The target is the Por secretion system C-terminal sorting domain-containing protein from Riemerella columbipharyngis.

Target sequence: MGQHIPSKSAVLLNNDPPVLMAYPNPAKDIIMLKANDPSIKIKNISFYSIIGVKAMELTVNQTYVEARLDRLQPGKYLVRYTLSDNTQSVKQIIKQ

Starting nanobody, numbered sequentially along the chain: EVQLVESGGGLVQAGGSLRLSCVASGITISNLAMAWYRQPPGNERDWVATIAESSIYYADSVKGRFTVSRDNAKNTLYLQMNSLEPEDTATYYCWDFNNDIWGQGTLVTVSS

In silico complex, binder last:
């Protein structure tokens, strides 16, 4: 009588928290946003310039978000995000 | 609870140096996006520098004179200020982008 549990246990022991995927990066007018775990939704996304000015904010409850960047100046942005598991973190993107 | 406490400010002669510290508690600061700002007396808050991932950005007015660094073992963000000028007189604040938390500030006065 055997039990098959190794894949589930190994995955749980070594999984990193979900991260926001942002592509393309660099982006022109549109950037696609999703967590790297398909069961995780995005709750909030805020774009800050590197000097800390909030340039854009999206409050959603979606697994996949298209964000339009056409009104942002070209440059680097800090994207603060909150995911449905309450992960809160920051990712750099480049707007062309 | 997350707290940021700045220290190291004081009175310094023009041309001198100071190192400011921002000690974090309640959170580990390694790899966080953080920034330094300053507020000159009677004026608006000005951006000084930002550290995000492996990149560090400086305002033009301080570039080449100020250096940001981080000591993960002490959970502390530093601002090394060299070649200080009277125009650098301000209360200096650190900011944590992730939690939108500010410290209480530390006053730097540069005399001529």
């Amino acid at each position: 009588m055997g039990q098959h549990i190794p894949s589930k246990s190994a995955v749980l022991l070594n999984n990193d928290p979900p991260v926001l995927m942002a592509y393309p990066n660099p982006a022109k007018d549109i950037i696609m946003l999703k967590a790297n775990d398909p069961s995780i939704k995005i709750k909030n996304i805020s774009f800050y310039s590197i000097i800390g000015v909030k340039a854009m904010e999206l409050t959603v409850n979606q697994t996949y978000v298209e964000a339009r960047l056409d009104r942002l100046q070209p440059g680097k942005y800090l994207v603060r995000y909150t995911l449905s598991d309450n992960t809160q973190s920051v990712k750099q993107i480049i707007k062309q | 609870e997350v707290q940021l406490v700045e220290s190291g400010g004081g009175l310094v002669q023009a041309g001198g140096s100071l190192r400011l510290s921002c000690v974090a508690s309640g959170i580990t600061i390694s790899n966080l996006a953080m920034a330094w700002y300053r507020q000159p007396p009677g004026n608006e808050r000005d951006w000084v520098a930002t550290i995000a991932e492996s990149s560090i950005y400086y305002a033009d007015s301080v570039k080449g004179r100020f250096t940001v660094s981080r000591d993960n073992a002490k959970n502390t963000l530093y601002l090394q200020m060299n070649s200080l000028e009277p125009e650098d007189t301000a209360t200096y604040y650190c900011w944590d982008f992730n939690n939108d938390i500010w410290g209480q500030g530390t006053l730097v006065t540069v005399s001529s």

All structures and binding changes described here were predicted by a computational model, and none was measured.

The first mutant carried Asn98Leu in the binder's CDR3, where the asparagine only grazed target Arg80, Gln88, Ser89 and Val90. Against the starting sequence, the edit was predicted to make a better binder. Leu98 lay against Gln88, Ser89 and Val90, and its backbone hydrogen-bonded to Arg80. The nonpolar side chain probably covered this strand more snugly. The mutant became the parent sequence.

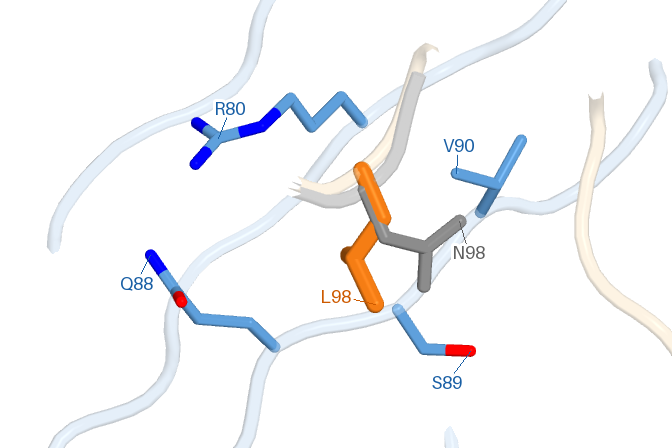
Asn98Leu beside target Arg80, Gln88, Ser89 and Val90, with the old side chain in gray, the new one in orange and target residues in blue. Dashes in these pictures mark polar contacts in a single prediction; some don't hold up in repeat predictions, and the text doesn't count them.

Leu98Asp then replaced that leucine, which rested on target Gln88, Ser89 and Val90, with an acid. Given this edit, the model expected greatly diminished binding. It could not place the binder with confidence. Despite the nearby Arg80, a short carboxylate may have been too costly to strip of water here. Leu98 stayed.

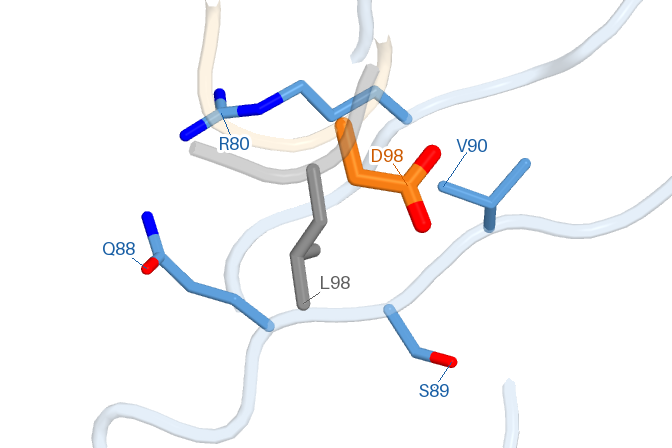
Leu98Asp laid onto the parent's pose, with target Arg80, Gln88, Ser89 and Val90.

Asp100Glu lengthened a CDR3 residue that had made no lasting contact with the target. Grafting it onto the parent sequence greatly improved the predicted grip. Glu100 lay along target Arg80, formed salt bridges with Arg80 and Lys54, and hydrogen-bonded to Tyr48, although binder Ala52 slipped off target Leu78. The extra methylene apparently brought the same charge within reach of basic partners. The edit was carried forward.

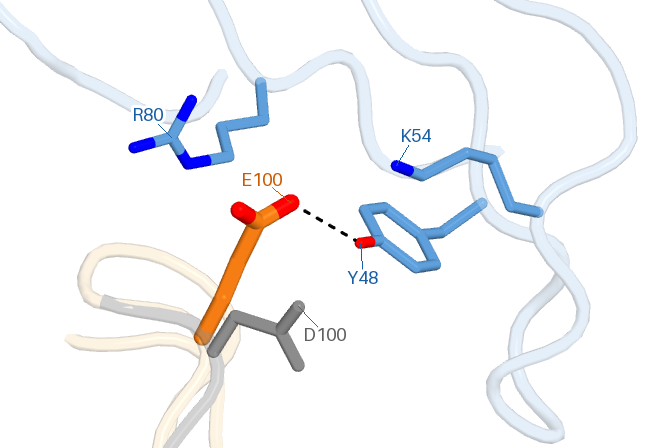
Asp100Glu with target Tyr48, Lys54 and Arg80.

Phe97Trp enlarged the CDR3 ring that sat against target Tyr48, Gly52 and Leu78. With this edit introduced, the model showed much looser binding. Trp97 touched the same residues, but binder Leu98 lost target Val90 and binder Glu100 lost its salt bridge to target Lys54. With these neighbours, the larger ring may have nudged the loop out of place. The parent sequence kept Phe97.

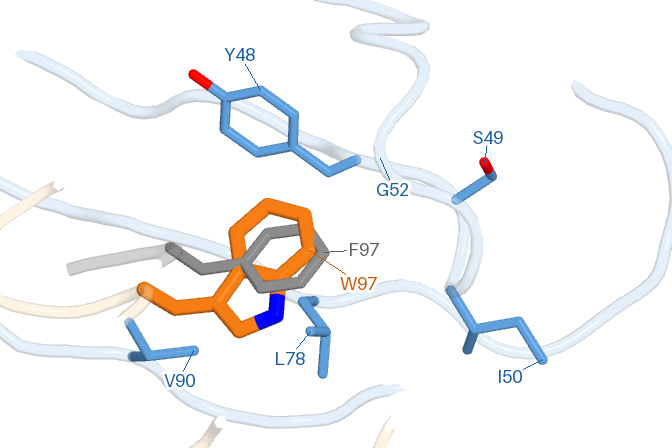
Phe97Trp with target Tyr48, Ser49, Ile50, Gly52, Leu78 and Val90.

Tyr57Leu altered a CDR2 tyrosine that leaned on target Ile50 and Lys76 and hydrogen-bonded to Lys76 and Gln92. It seemed to leave the predicted affinity far lower. No reliable complex emerged. Leucine kept some nonpolar bulk but lacked both the flat ring and the hydroxyl, which suggested that greasiness alone was not enough. The edit was dropped.

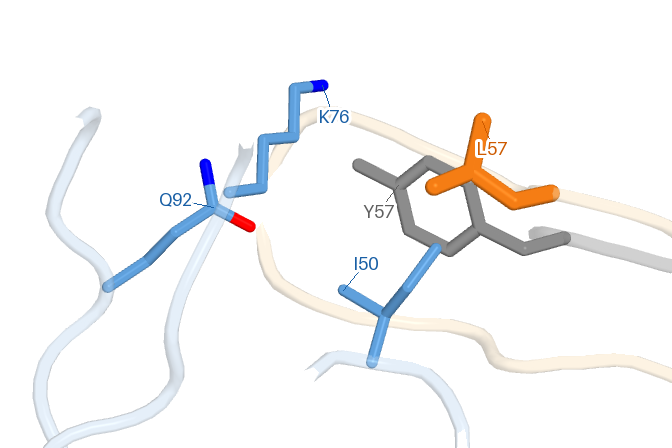
Tyr57Leu with target Ile50, Lys76 and Gln92.

Thr50Gly removed the side chain of a CDR2 residue that hydrogen-bonded to the backbone of target Ile50. Swapping in glycine was predicted to leave a much weaker binder. The model again found no convincing arrangement. Losing the hydroxyl and loosening the binder's strand could both have undermined the hold on this target loop. Thr50 was retained.

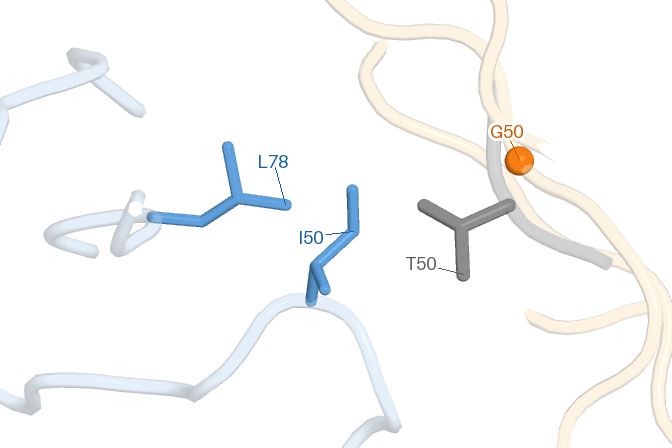
Thr50Gly with target Ile50 and Leu78.

Tyr57Arg put a long, basic side chain in place of the tyrosine that spanned target Ile50, Lys76 and Gln92. Against the parent sequence, it was predicted to make a far poorer binder. Arg57 still touched Ile50 but lost Lys76 and Gln92, while framework Tyr37 gained a hydrogen bond to the backbone of target Gly52. Repulsion from Lys76 plausibly added to the cost of losing the ring. Tyr57 stayed.

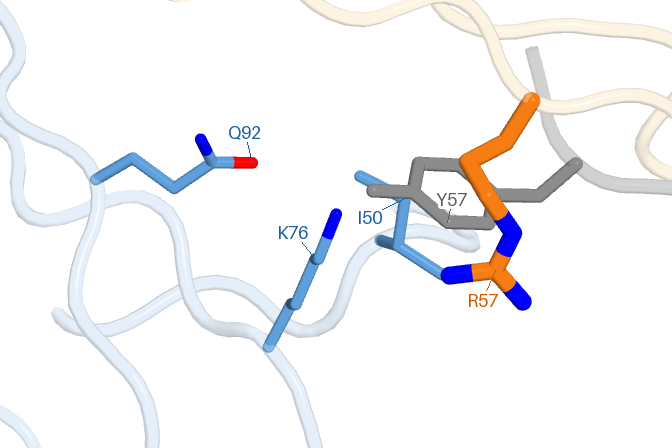
Tyr57Arg with target Ile50, Lys76 and Gln92.

The next mutant combined Ala52Val, Phe97Trp and Leu98Asn. Binder Ala52 had only skimmed target Leu78 and Gln92, Phe97 had sat against target Tyr48, Gly52 and Leu78, and Leu98 had covered target Gln88, Ser89 and Val90. Given these edits, the model expected improved binding.

Val52 settled against Leu78 and Gln92. Trp97 kept the phenylalanine's contacts and added a hydrogen bond from its backbone to Arg80, while Asn98 retained its own backbone bond to Arg80 and both touched and hydrogen-bonded to Ser89. Binder Ser55 gained a hydrogen bond to Gln92 and Tyr57 pressed against it, but Glu100 let go of target Tyr48 and Lys54. Phe97Trp had been costly alone, and Leu98Asn reversed an earlier gain, so context evidently mattered. Perhaps the valine or asparagine helped accommodate the larger ring, but no single edit could be credited. All three entered the parent sequence.

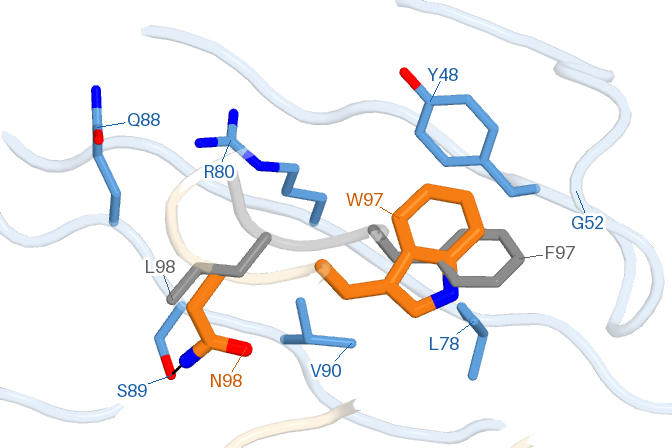
Phe97Trp and Leu98Asn with target Tyr48, Gly52, Leu78, Arg80, Gln88, Ser89 and Val90.

Ser30Gly changed a CDR1 residue that stood clear of the target. Grafting it onto the parent sequence left the predicted grip about the same. Gly30 made no contact either, and the loss of a hydrogen bond from framework Trp47 to the backbone of target Ile50 had no evident cost. The serine probably contributed little, and the edit was not adopted.

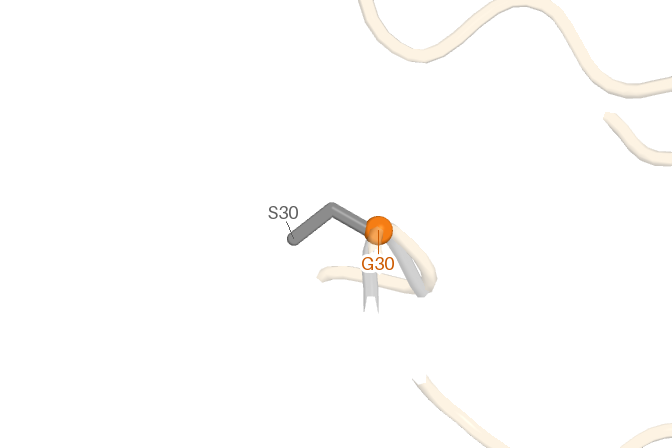
Ser30Gly, with no target residue close enough to be drawn.

Ala33Val, Glu53Gln and Ser55Gly came together. In CDR1, Ala33 had touched target Val90, while in CDR2, Glu53 had hydrogen-bonded to the backbone of target Gln92 and Ser55 had also bonded to that residue. With these edits introduced, the model showed looser binding. Val33 reached Leu78 as well as Val90, and binder Asn98 picked up Val90, but Gln53 and Gly55 fell out of contact and binder Val52 lost Leu78 and Gln92. The weakened hold around Gln92 likely outweighed the gains, though the edits could not be judged separately. None was kept.

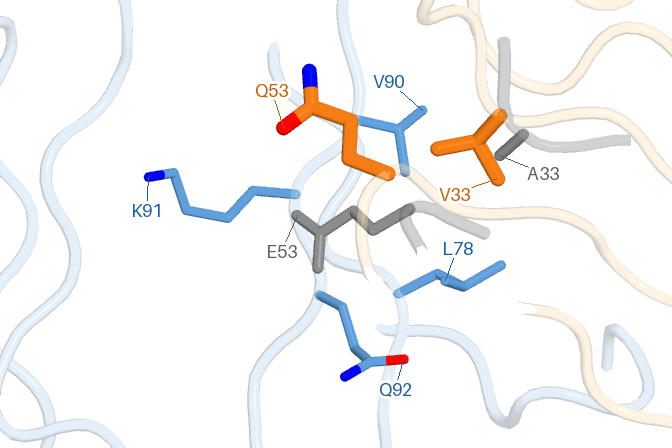
Ala33Val and Glu53Gln with target Leu78, Val90, Lys91 and Gln92.

Ser55Glu, on its own, replaced the serine that hydrogen-bonded to target Gln92. It appeared to leave the predicted affinity lower. Glu55 merely brushed Gln92, and binder Trp47 lost its bond to the backbone of target Ile50. A short hydroxyl side chain probably suited the distance to Gln92 better than a long acid. Ser55 stayed.

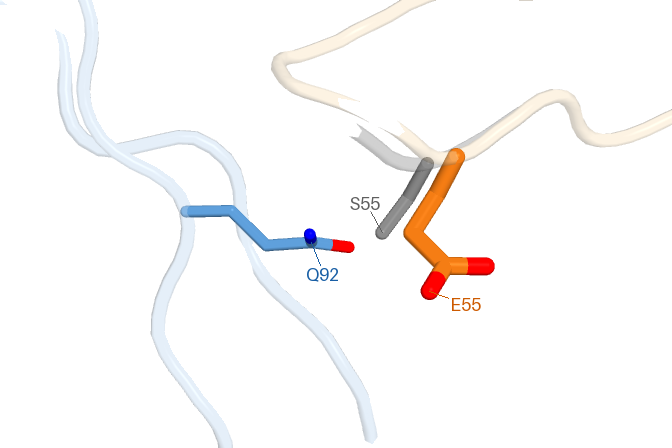
Ser55Glu with target Gln92.

Glu53Leu made a nonpolar residue of the glutamate that bonded to the backbone of target Gln92. Swapping in leucine was expected to leave a much weaker binder. Leu53 did not engage the target, and binder Ser55 lost its bond to Gln92, although Asn98 gained contact with target Val90. The glutamate may have helped hold this part of CDR2 against the target strand. The edit was discarded.

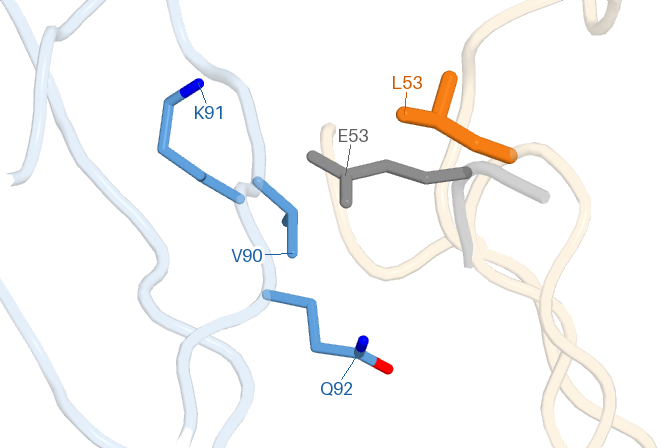
Glu53Leu with target Val90, Lys91 and Gln92.

Tyr57Glu replaced the ring that now lay against target Ile50, Lys76 and Gln92 and hydrogen-bonded to Gln92. Against the parent sequence, it was predicted to make a poorer binder. Glu57 kept Ile50 and formed a salt bridge with Lys76, while binder Ser55 switched its hydrogen bond from Gln92 to Lys76. Charge pairing may explain why the drop was milder than with leucine or arginine, though those were tested in an earlier parent. It did not make up for the tyrosine, which stayed.

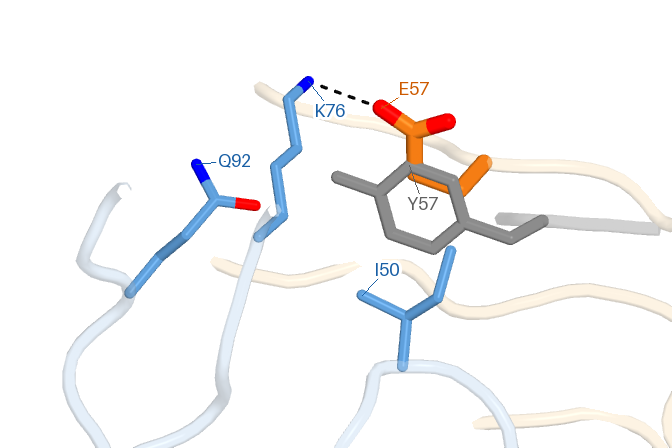
Tyr57Glu with target Ile50, Lys76 and Gln92.

Ala33Met lengthened the small CDR1 side chain that touched target Val90. Given this edit, the model expected sharply diminished binding. It produced no trustworthy placement of the binder. Methionine was probably too long for the space beside Val90, so Ala33 remained.

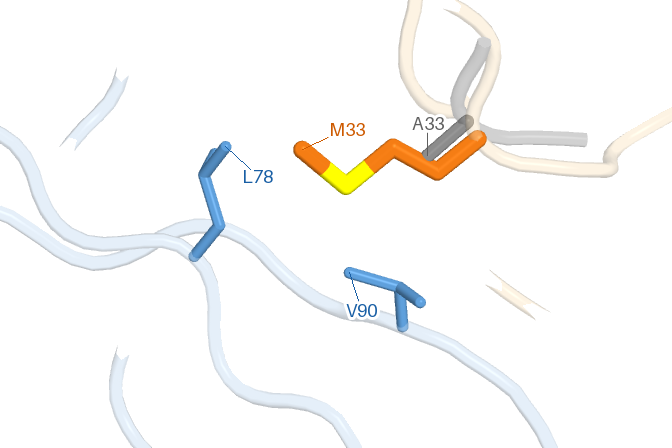
Ala33Met with target Leu78 and Val90.

Asn98Arg replaced the asparagine that touched and hydrogen-bonded to target Ser89 and bonded through its backbone to target Arg80. Grafting it onto the parent sequence loosened the predicted grip. Arg98 kept the backbone bond but left Ser89 for Gln88. Losing Ser89 and bringing a positive charge near Arg80 could each have contributed. Asn98 was retained.

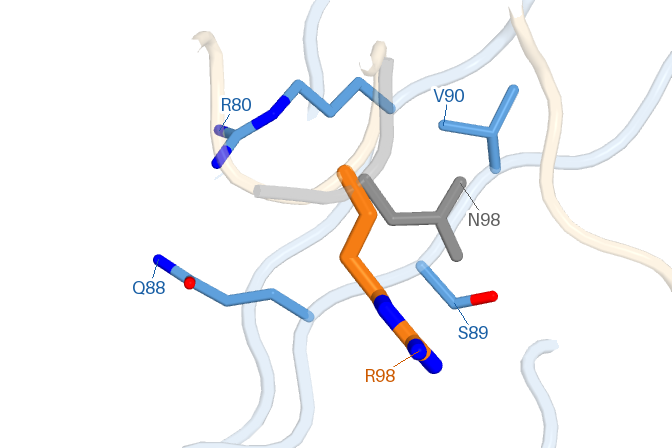
Asn98Arg with target Arg80, Gln88, Ser89 and Val90.

Leu32Asn made a polar residue of a CDR1 leucine that had no persistent contact with the target. With this edit introduced, the model showed tighter binding. Asn32 did not touch the target either, and binder Trp47 lost its bond to the backbone of target Ile50. The contacts did not explain the gain, though an effect on the shape of CDR1 was possible. The mutant became the parent sequence.

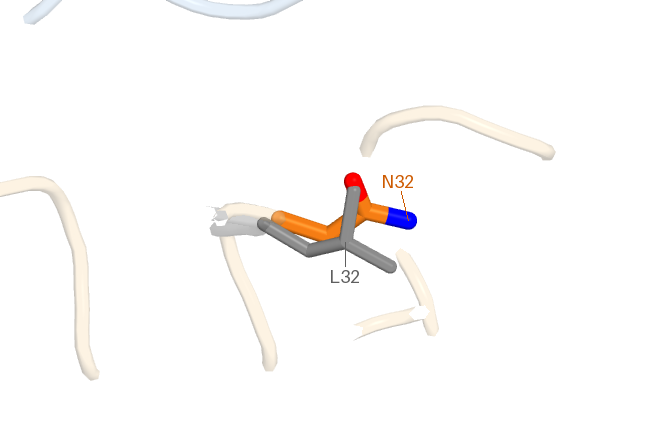
Leu32Asn, with no target residue near enough to be drawn.

Thr50Pro replaced the threonine that hydrogen-bonded to the backbone of target Ile50. It seemed to leave the predicted affinity much lower. Pro50 touched Ile50 without bonding to it. Binder Tyr37 lost its bond to the backbone of target Ile51, and Val52 lost target Gln92, although Asn98 gained a bond to the backbone of target Gln88. Like glycine, proline offered no hydroxyl and may have disturbed the binder's strand. Thr50 stayed.

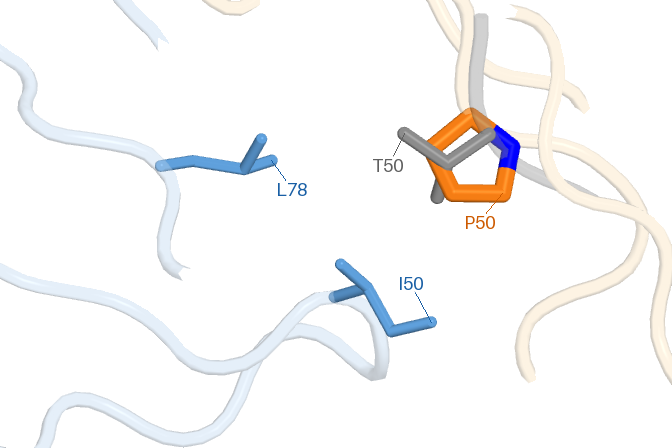
Thr50Pro with target Ile50 and Leu78.

Another mutant combined Ala33Asp, Glu53Asp and Asn98Lys. Ala33 had touched target Val90, Glu53 had rested against target Gln92, and Asn98 had met target Ser89 and bonded through its backbone to Arg80. Swapping in all three was predicted to leave a far weaker binder. The model could not settle on a complex. A charge against Val90, a shorter reach toward Gln92 and a lysine near Arg80 were all plausible causes, and none was isolated. The edits were rejected.

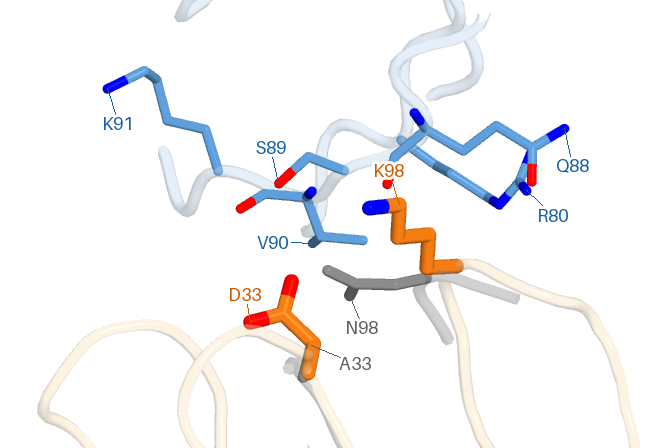
Asn98Lys and Ala33Asp laid onto the parent's pose, with target Arg80, Gln88, Ser89, Val90 and Lys91.

The best design overall was the parent sequence established by Leu32Asn. It differed from the start by Leu32Asn, Ala52Val, Phe97Trp and Asp100Glu, with position 98 back at asparagine. It was predicted to bind far better than the starting nanobody, through a confidently modelled interface.

Final sequence: EVQLVESGGGLVQAGGSLRLSCVASGITISNNAMAWYRQPPGNERDWVATIVESSIYYADSVKGRFTVSRDNAKNTLYLQMNSLEPEDTATYYCWDWNNEIWGQGTLVTVSS

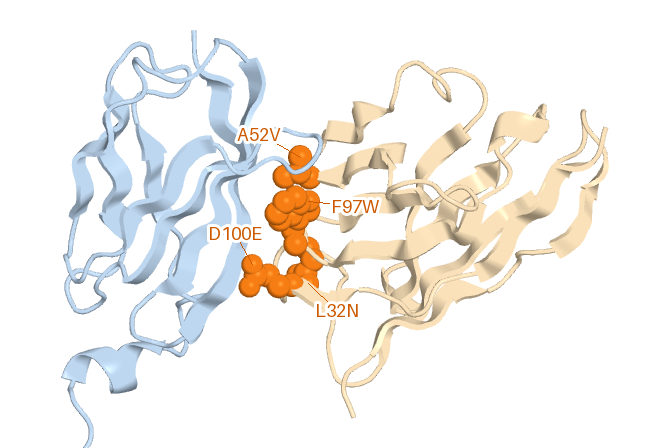
The whole final complex, with the target in pale blue, the binder in pale orange and the side chains that differ from the start as orange spheres.

The predictions favored a binder that held the target's Ile50–Gly52 loop and covered the strands beside it. At the loop, binder Thr50 and Tyr37 supplied hydrogen bonds to the target backbone, with Trp47 against target Ile50 and Ile51. Binder position 57 was best served by tyrosine, whose ring and hydroxyl together engaged target Ile50, Lys76 and Gln92. Around Gln92, the model preferred binder Glu53 and the small, polar Ser55, with Val52 also reaching target Leu78.

In CDR3, the predictions favored glutamate at 100, long enough to pair with target Arg80, and an uncharged residue at 98. An aromatic ring at 97 covered target Tyr48, Gly52 and Leu78, but tryptophan was favored only in the company of Val52 and Asn98. In CDR1, a small alanine at 33 suited target Val90, and asparagine at 32 helped without any direct contact. The model disfavored a long side chain at 33, glycine or proline at 50, leucine at 53, glutamate at 55, every tested replacement of Tyr57, and charge of either sign at 98.